Substitutions in a minibinder against a DUF86 domain-containing protein

The target was a DUF86 domain-containing protein from the Patescibacteria group, possibly a single domain of it. The site was a largely helical surface where charged side chains surround a few hydrophobic ones. All structures and binding outcomes described here were computed, not measured.

Target sequence: MTNKGVIEIKISSIQEYLKILEDNYKQRSQKEIEDDLFLKTSLERHLYLLTQEVIDLAEIIISYRDFRRPDSYSEAFEILKENTIISVDLMKKMIDMVGFRNKIAHDYKKLKFDVVYNVLQNDLEDVKEFVNNIQTALFL

Starting minibinder, 72 residues: MRFSEEERERIRELLERLDEAFDRGDEDALWEAFQELSEILAREGMRLSAMMLFNPAGKGEHVLQKIREAIQ

The two are predicted to dock like this:
């Protein structure tokens, strides 16, 4: 049974991953990370974990609100939009994030590091926007 | 959005390059066109997310369509 406490724990986990990314990777240059295999692999792993946690949060909200069941990760965000939890624009950004998570999970060797670094520097704001929308919709 | 005619023409060219690169699966061309497009759009406060390059449906069409409409 899902309750607001479960949602708050998941939000805290997402915020912890955001802090890890900001404190340990965002301050570093692209070359510094790219040239150190341990930093590069660790960054890619943390981005994967962050994106998976956001997807998990969407599914937890669907369960909490007893919305229709998604058939895919992307559909979870469509359901949140259908129920006015998030805007259509934010839904589309979150579906883009599902694509990014899938690329890391299945094709990480083909993923240009330039793109990974750009996501780190510029696109964590999409995750923050999502968390803010959830908190607003659920009065957290 | 307030783009000069020169900027609008360059944006149209970059949108065509993105469409072609998506169709070919050319990740280098995608990244190059994305970077330049992002720089032009940033001048007017628009941020493009690099995650658009990975949309499950392929082309980042939701973002590209909004840009096409804005520069008409």
């Amino acid at each position: 049974m899902t309750n607001k406490g479960v949602i708050e724990i998941k939000i805290s986990s997402i915020q912890e991953y955001l802090k890890i990314l900001e404190d340990n990777y965002k301050q570093r240059s692209q070359k510094e990370i790219e040239d150190d295999l341990f930093l590069k692999t660790s960054l890619e792993r943390h981005l994967y974990l962050l994106t998976q946690e956001v997807i998990d949060l969407a599914e937890i909200i669907i369960s909490y609100r007893d919305f229709r069941r998604p058939d895919s990760y992307s559909e979870a965000f469509e359901i949140l939009k259908e129920n006015t939890i998030i805007s259509v624009d934010l839904m589309k950004k979150m579906i883009d994030m599902v694509g990014f998570r899938n690329k890391i999970a299945h094709d990480y060797k083909k993923l240009k590091f330039d793109v990974v670094y750009n996501v780190l520097q510029n696109d964590l704001e999409d995750v923050k926007e999502f968390v803010n929308n959830i908190q607003t919709a659920l009065f957290l | 959005m307030r783009f000069s005619e020169e900027e609008r023409e360059r944006i149209r060219e970059l949108l065509e390059r993105l469409d072609e690169a998506f169709d070919r699966g050319d990740e280098d061309a995608l990244w190059e066109a994305f970077q330049e497009l992002s720089e032009i759009l940033a001048r007017e406060g628009m941020r493009l997310s690099a995650m658009m390059l990975f949309n499950p449906a392929g082309k980042g069409e939701h973002v590209l369509q909004k840009i096409r409409e804005a520069i008409q």

In the starting model, binder helix 3 lay against target residues including Met97, Phe100, Val115 and Val119, with further contacts from helices 2 and 4 and the loops. Each mutant was built on and compared with the reference, meaning the best design up to that point. Substitutions always refer to the binder.

1. The mutant combined p.Ser38Gln in helix 2 with p.Leu64Lys in helix 4, where neither original residue touched the target consistently. It was predicted to bind more tightly than the starting design and became the reference. Gln38 hydrogen-bonded to target Asn118, while Lys64 stayed out of the interface. Glutamine's longer reach may have helped, but neither substitution was tested alone.

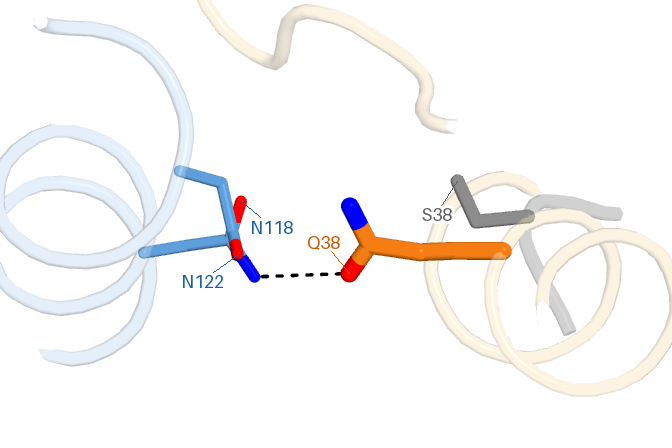
Substitution p.Ser38Gln near target Asn118 and Asn122, with the old side chain gray, the new one orange and target residues blue, as in all close-ups. Throughout, dashed lines are the polar contacts of just the one model drawn; the description keeps to bonds found in a majority of the models.

2. Substitution p.Glu27Gln altered a helix 2 residue that formed a salt bridge with target Lys103, and p.Met51His a helix 3 residue resting on target Asp96, Met97, Phe100, Val119 and Asp123. The computed result was a large loss, and the reference was kept. The mutant could not be placed reliably on the target. Removing a charge pair or putting a polar ring in a partly hydrophobic site could each have been responsible.

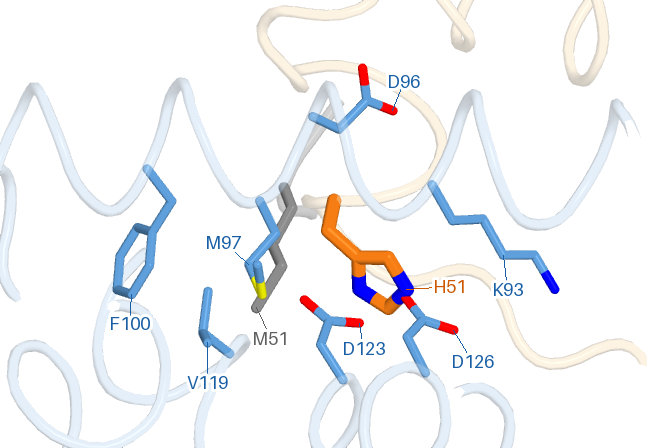
Substitution p.Met51His, overlaid on the reference pose, with target Asp96, Met97, Phe100 and Val119.

3. Substitution p.Ala50Ile in helix 3 was paired with p.Asn55Asp in the following loop. Ala50 lay against target Asn118 and hydrogen-bonded through its backbone to target Asp123, while Asn55 hydrogen-bonded to target Asp96. The pair was predicted to be strongly unfavorable for binding and was dropped. No dependable binding mode emerged. Isoleucine may have crowded a tight space, and aspartate would have faced a like charge on target Asp96.

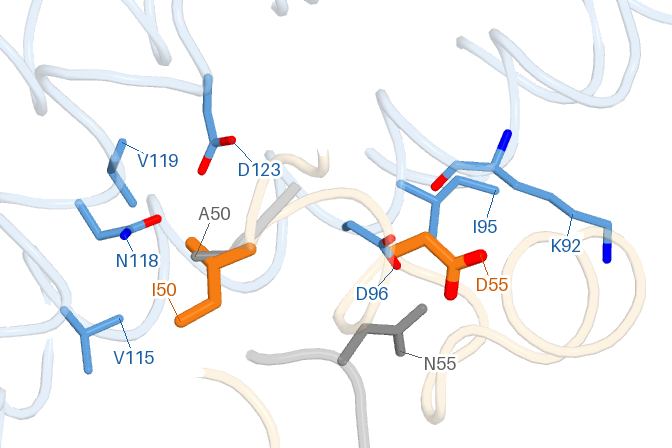
Substitutions p.Ala50Ile and p.Asn55Asp, overlaid on the reference pose, with target Asp96, Asn118 and Asp123.

4. Here p.Asn55Asp, at the residue bonded to target Asp96, accompanied p.Leu48Tyr, at a loop residue that only grazed target Asp123. This binder was expected to be much looser than the reference and was discarded. Its placement was again uncertain. The substitution shared with mutant 3 suggested repulsion between Asp55 and target Asp96, although it was never isolated.

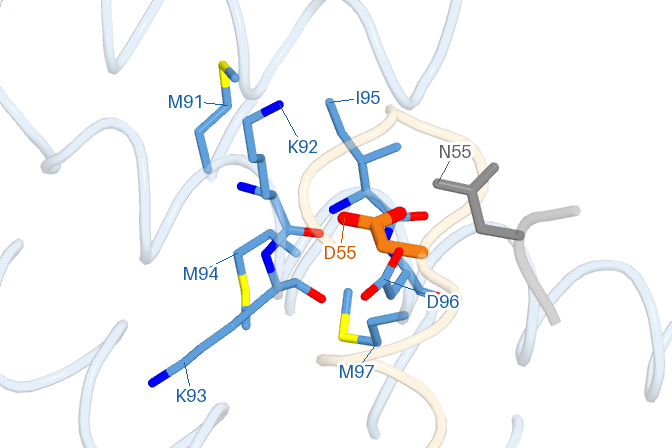
Substitution p.Asn55Asp, overlaid on the reference pose, with target Asp96 and its neighbors.

5. The single substitution p.Met51Trp replaced the helix 3 methionine that contacted target Asp96, Met97, Phe100, Val119 and Asp123. Modelled binding showed a large gain, and this mutant became the reference. Trp51 kept those contacts, reached target Thr51 and Asp126, and hydrogen-bonded to the latter. The indole probably filled the site more completely while offering its NH to an acidic rim. Elsewhere, binder Trp31 hydrogen-bonded to target Asp114, and binder Ser49 and Leu53 settled against target Lys93 and Val115, respectively, while binder Phe54 left target Gly99.

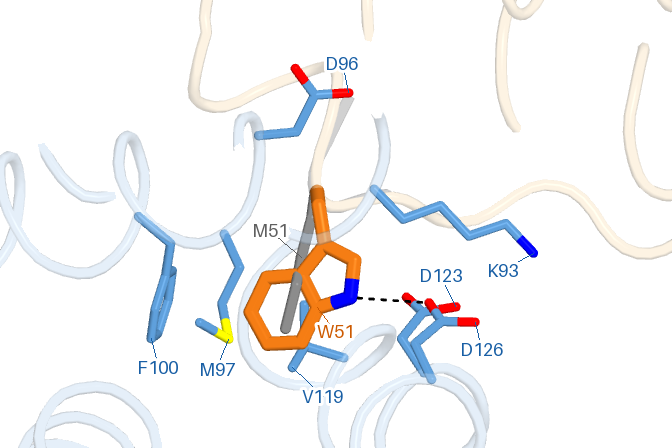
Substitution p.Met51Trp with target Met97, Phe100, Val119 and Asp126.

6. Substitutions p.Glu27Tyr in helix 2 and p.Lys66Leu in helix 4 replaced the salt-bridge partners of target Lys103 and Asp89, respectively. They were computed to be highly unfavorable and were not retained. Tyr27 lay against target Lys112 and Val115, Leu66 only brushed target Asp89, and binder Ala50 lost contact with target Asn118. The new packing apparently did not compensate for the missing charge pairs.

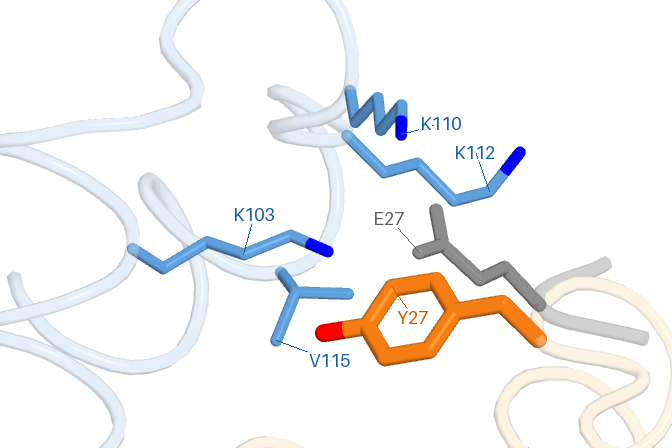
Substitution p.Glu27Tyr with target Lys103, Lys112 and Val115.

7. The mutant carried p.Arg47Tyr and p.Lys66Glu. Loop residue Arg47, although close to target Lys93, formed salt bridges with target Asp123 and Asp126 and a hydrogen bond to the backbone of target Asn122; Lys66 paired with target Asp89. Predicted binding was far weaker, so the reference stood. Tyr47 touched target Asn122 and hydrogen-bonded to target Asp123, while Glu66 sat near the like-charged target Asp89. Both changes removed positive charge facing acidic residues, a plausible cause of the loss.

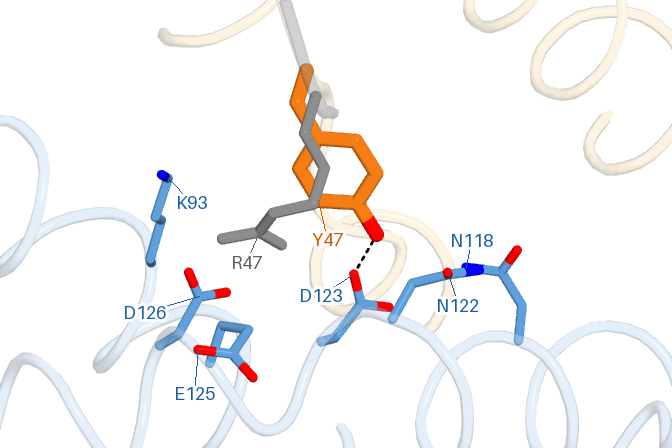
Substitution p.Arg47Tyr with target Asn122, Asp123 and Asp126.

8. Substitution p.Val63Gln changed a helix 4 residue with no persistent target contact. The prediction was parity with the reference, which was kept. Gln63 made only glancing contact with target Lys93, probably too little to matter. The hydrogen bond from binder Gln38 to target Asn118, absent from the reference model, reappeared without evident benefit.

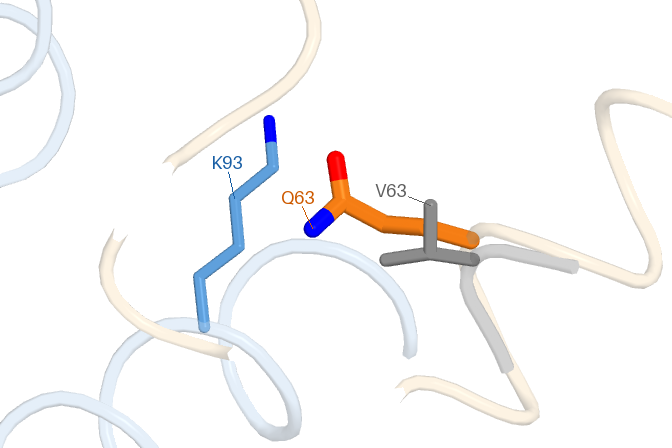
Substitution p.Val63Gln with target Lys93.

9. Substitution p.Lys66Glu was examined alone, reversing the charge of the helix 4 partner of target Asp89. It was predicted to be unfavorable for binding and was rejected. Glu66 lay near that aspartate, so attraction had presumably become repulsion. The loss was smaller than in mutant 7, suggesting that p.Arg47Tyr had added its own cost there.

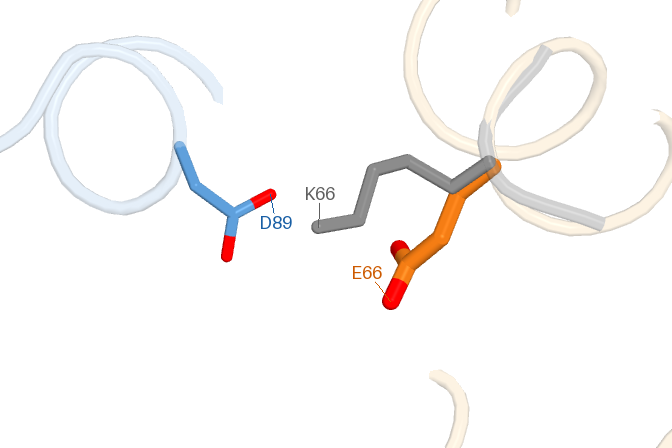
Substitution p.Lys66Glu with target Asp89.

10. Substitutions p.Glu9Ala in helix 1 and p.Ala42Arg in helix 2 affected residues without lasting target contacts. The binder was predicted to be on par with the reference and was not adopted. Ala9 remained out of contact and Arg42 skimmed target Asn122, which binder Arg47 and Leu48 also engaged anew. The Gln38 bond returned, but binder Arg47 lost its salt bridge to target Asp123 and binder Ser49 left target Lys93. These shifts may have offset one another.

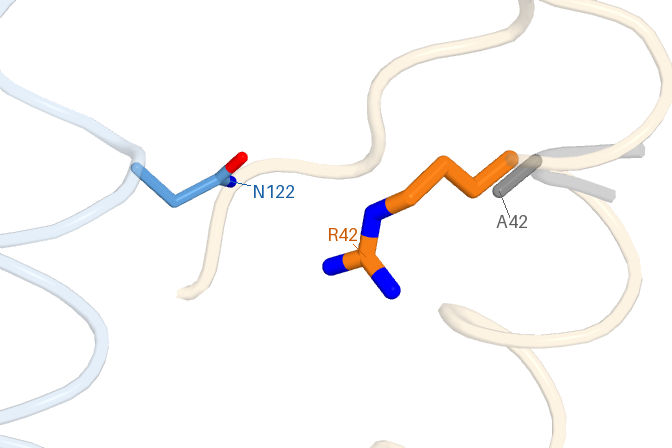
Substitution p.Ala42Arg with target Asn122.

11. Substitution p.Arg24Ala in helix 1 was combined with p.Lys64Met in helix 4, both at positions clear of the target. Computed binding roughly matched the reference, which was retained. Neither new side chain reached the target, the likely reason for parity. Binder Arg47 traded its salt bridge with target Asp123 for contact with target Glu125, and binder Trp51 replaced Ser49 against target Lys93.

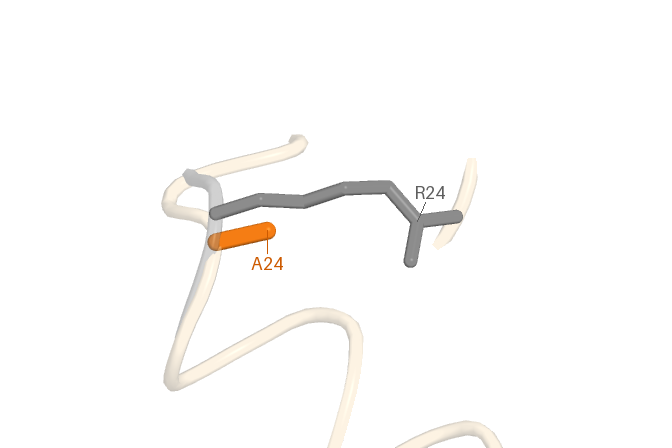
Substitution p.Arg24Ala, with no target residue near enough to draw.

12. Substitution p.Ala42Arg was made alone, at the helix 2 alanine that had no regular target partner. It was predicted to be neutral and was not carried forward. Arg42 now hydrogen-bonded to target Asn122, and the backbone of binder Trp51 to target Asp123, but binder Arg47 again lost its bridge to that aspartate. An added bond at the edge of the site may be worth little when it competes with water.

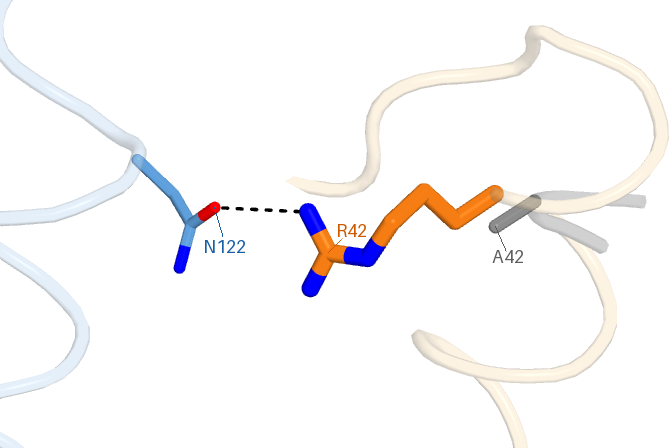
Substitution p.Ala42Arg with target Asn122.

13. The mutant combined p.Phe54Leu in helix 3 with p.His62Arg in helix 4. Phe54 rested on target Phe100, Lys103, Leu111 and Val115, while His62 touched target Lys92 and hydrogen-bonded to target Asp89. Binding was expected to be much weaker, and the reference was unchanged. Leu54 no longer reached target Leu111, and Arg62 lay along target Lys92 and Ile95, abandoning target Asp89. Poorer hydrophobic filling, the lost hydrogen bond or both could explain the result, despite new contacts elsewhere, such as binder Trp51 with target Val127.

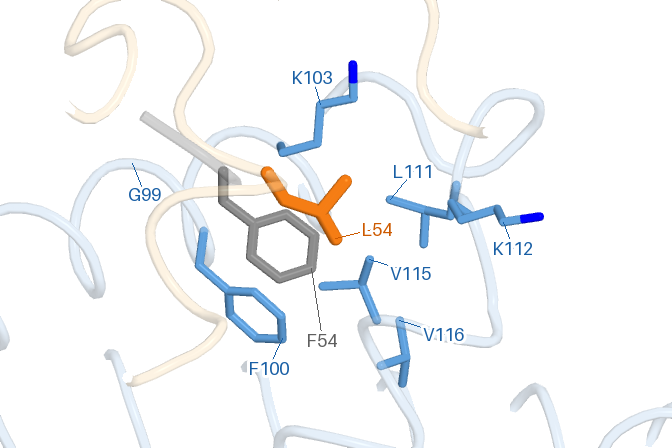
Substitution p.Phe54Leu with target Phe100, Lys103, Leu111 and Val115.

14. Substitution p.Phe22Trp in helix 1 was joined to p.Val63Gln in helix 4; neither original residue engaged the target steadily. Modelled binding was level with the reference, and neither change was kept. Trp22 made no lasting contact and Gln63 again grazed target Lys93. Both positions seemed too peripheral to matter, and small shifts around binder Gln38, Arg47 and Trp51 had no apparent net effect.

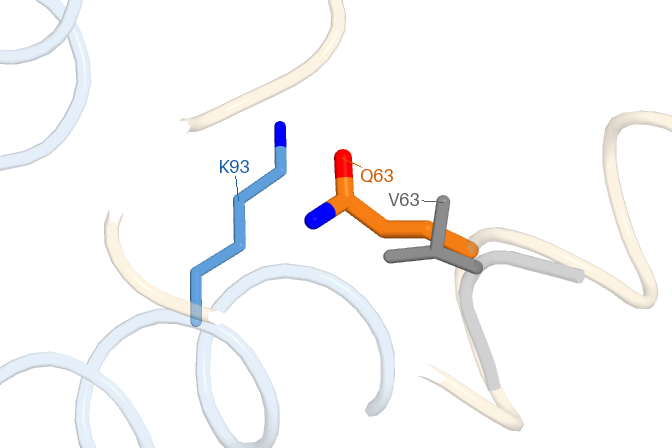
Substitution p.Val63Gln with target Lys93.

15. Substitution p.Glu20Ala removed a charge from helix 1, at a residue outside the interface. It was computed to be neutral for binding, and the reference remained. Ala20 also stayed clear of the target, suggesting that this charge contributed little.

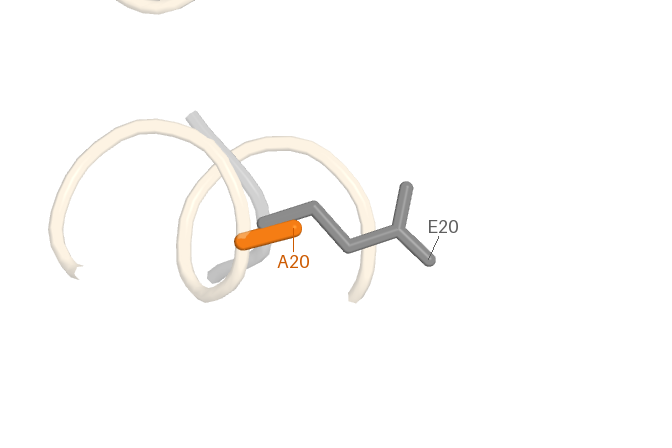
Substitution p.Glu20Ala, with no target residue in drawing range.

16. Substitution p.Ser49Tyr enlarged the loop residue before helix 3, which touched target Lys93 and hydrogen-bonded to target Asp126. The binder was predicted to be far looser than the reference and was set aside. No trustworthy arrangement of the complex was obtained. The ring probably could not fit where serine's small hydroxyl had approached the aspartate.

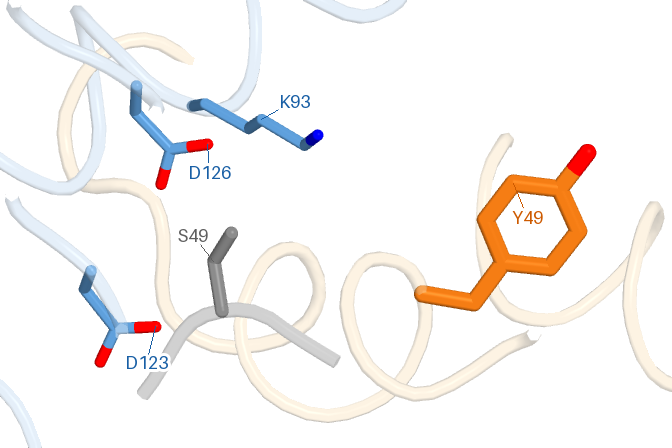
Substitution p.Ser49Tyr, overlaid on the reference pose, with target Lys93, Asp123 and Asp126.

17. Substitution p.Lys64Met was examined alone, at a helix 4 position that did not engage the target. The computed result was parity, and the reference was kept. Met64 made no steady contact, and the interface shifted as in mutant 11. The lysine introduced in mutant 1 therefore appeared dispensable.

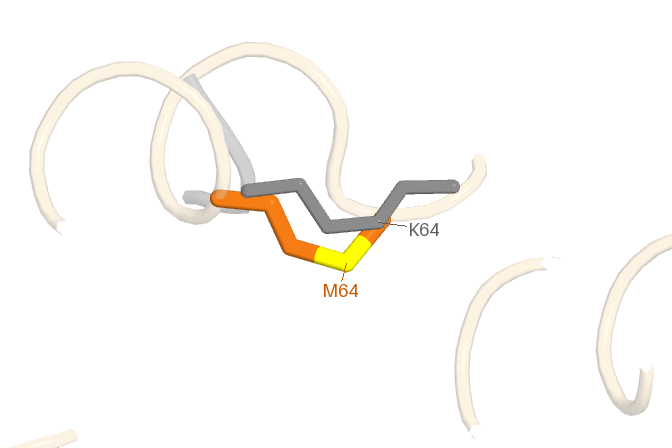
Substitution p.Lys64Met, with no target residue close enough to show.

The best design overall was mutant 5, carrying p.Ser38Gln, p.Met51Trp and p.Leu64Lys. Its interface was modelled with confidence, and it was predicted to bind far better than the starting design.

Final sequence: MRFSEEERERIRELLERLDEAFDRGDEDALWEAFQELQEILAREGMRLSAWMLFNPAGKGEHVKQKIREAIQ

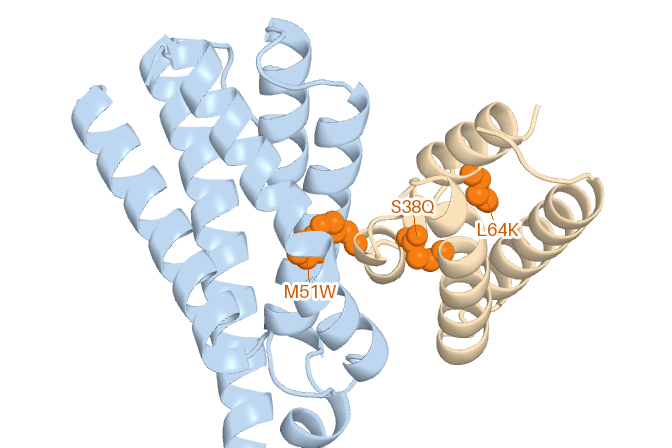
The final complex, with the target pale blue, the binder pale orange and side chains differing from the start as orange spheres.

The predictions favored a binder with aromatic anchors surrounded by matched charges. The clearest preference was for tryptophan at binder position 51, covering target Met97, Phe100 and Val119 and bonding to target Asp126. Binder Phe54 covered the patch around target Leu111 and Val115, and binder Trp31, never varied, lay against target Lys112 to Asn118. Gln38 arrived with a predicted gain, but its bond to target Asn118 was intermittent.

Around these anchors, the models favored positive binder residues at 66 and 47, facing target Asp89 and the Asp123/Asp126 pair, and a small hydrogen-bonding residue at 49. The best design also kept binder Glu27 and Asp28 opposite target Lys103 and Lys112, a small Ala50, and the polar Asn55 and His62 opposite target Asp96 and Asp89. Of these, only positions 49 and 66 were tested singly. The predictions argued against bulk at 49 and an acid at 66, and less directly against an acid at 55. The changes tried in helix 1 and at binder positions 42 and 63, like the exchange of Lys64 for methionine, offered no predicted gain.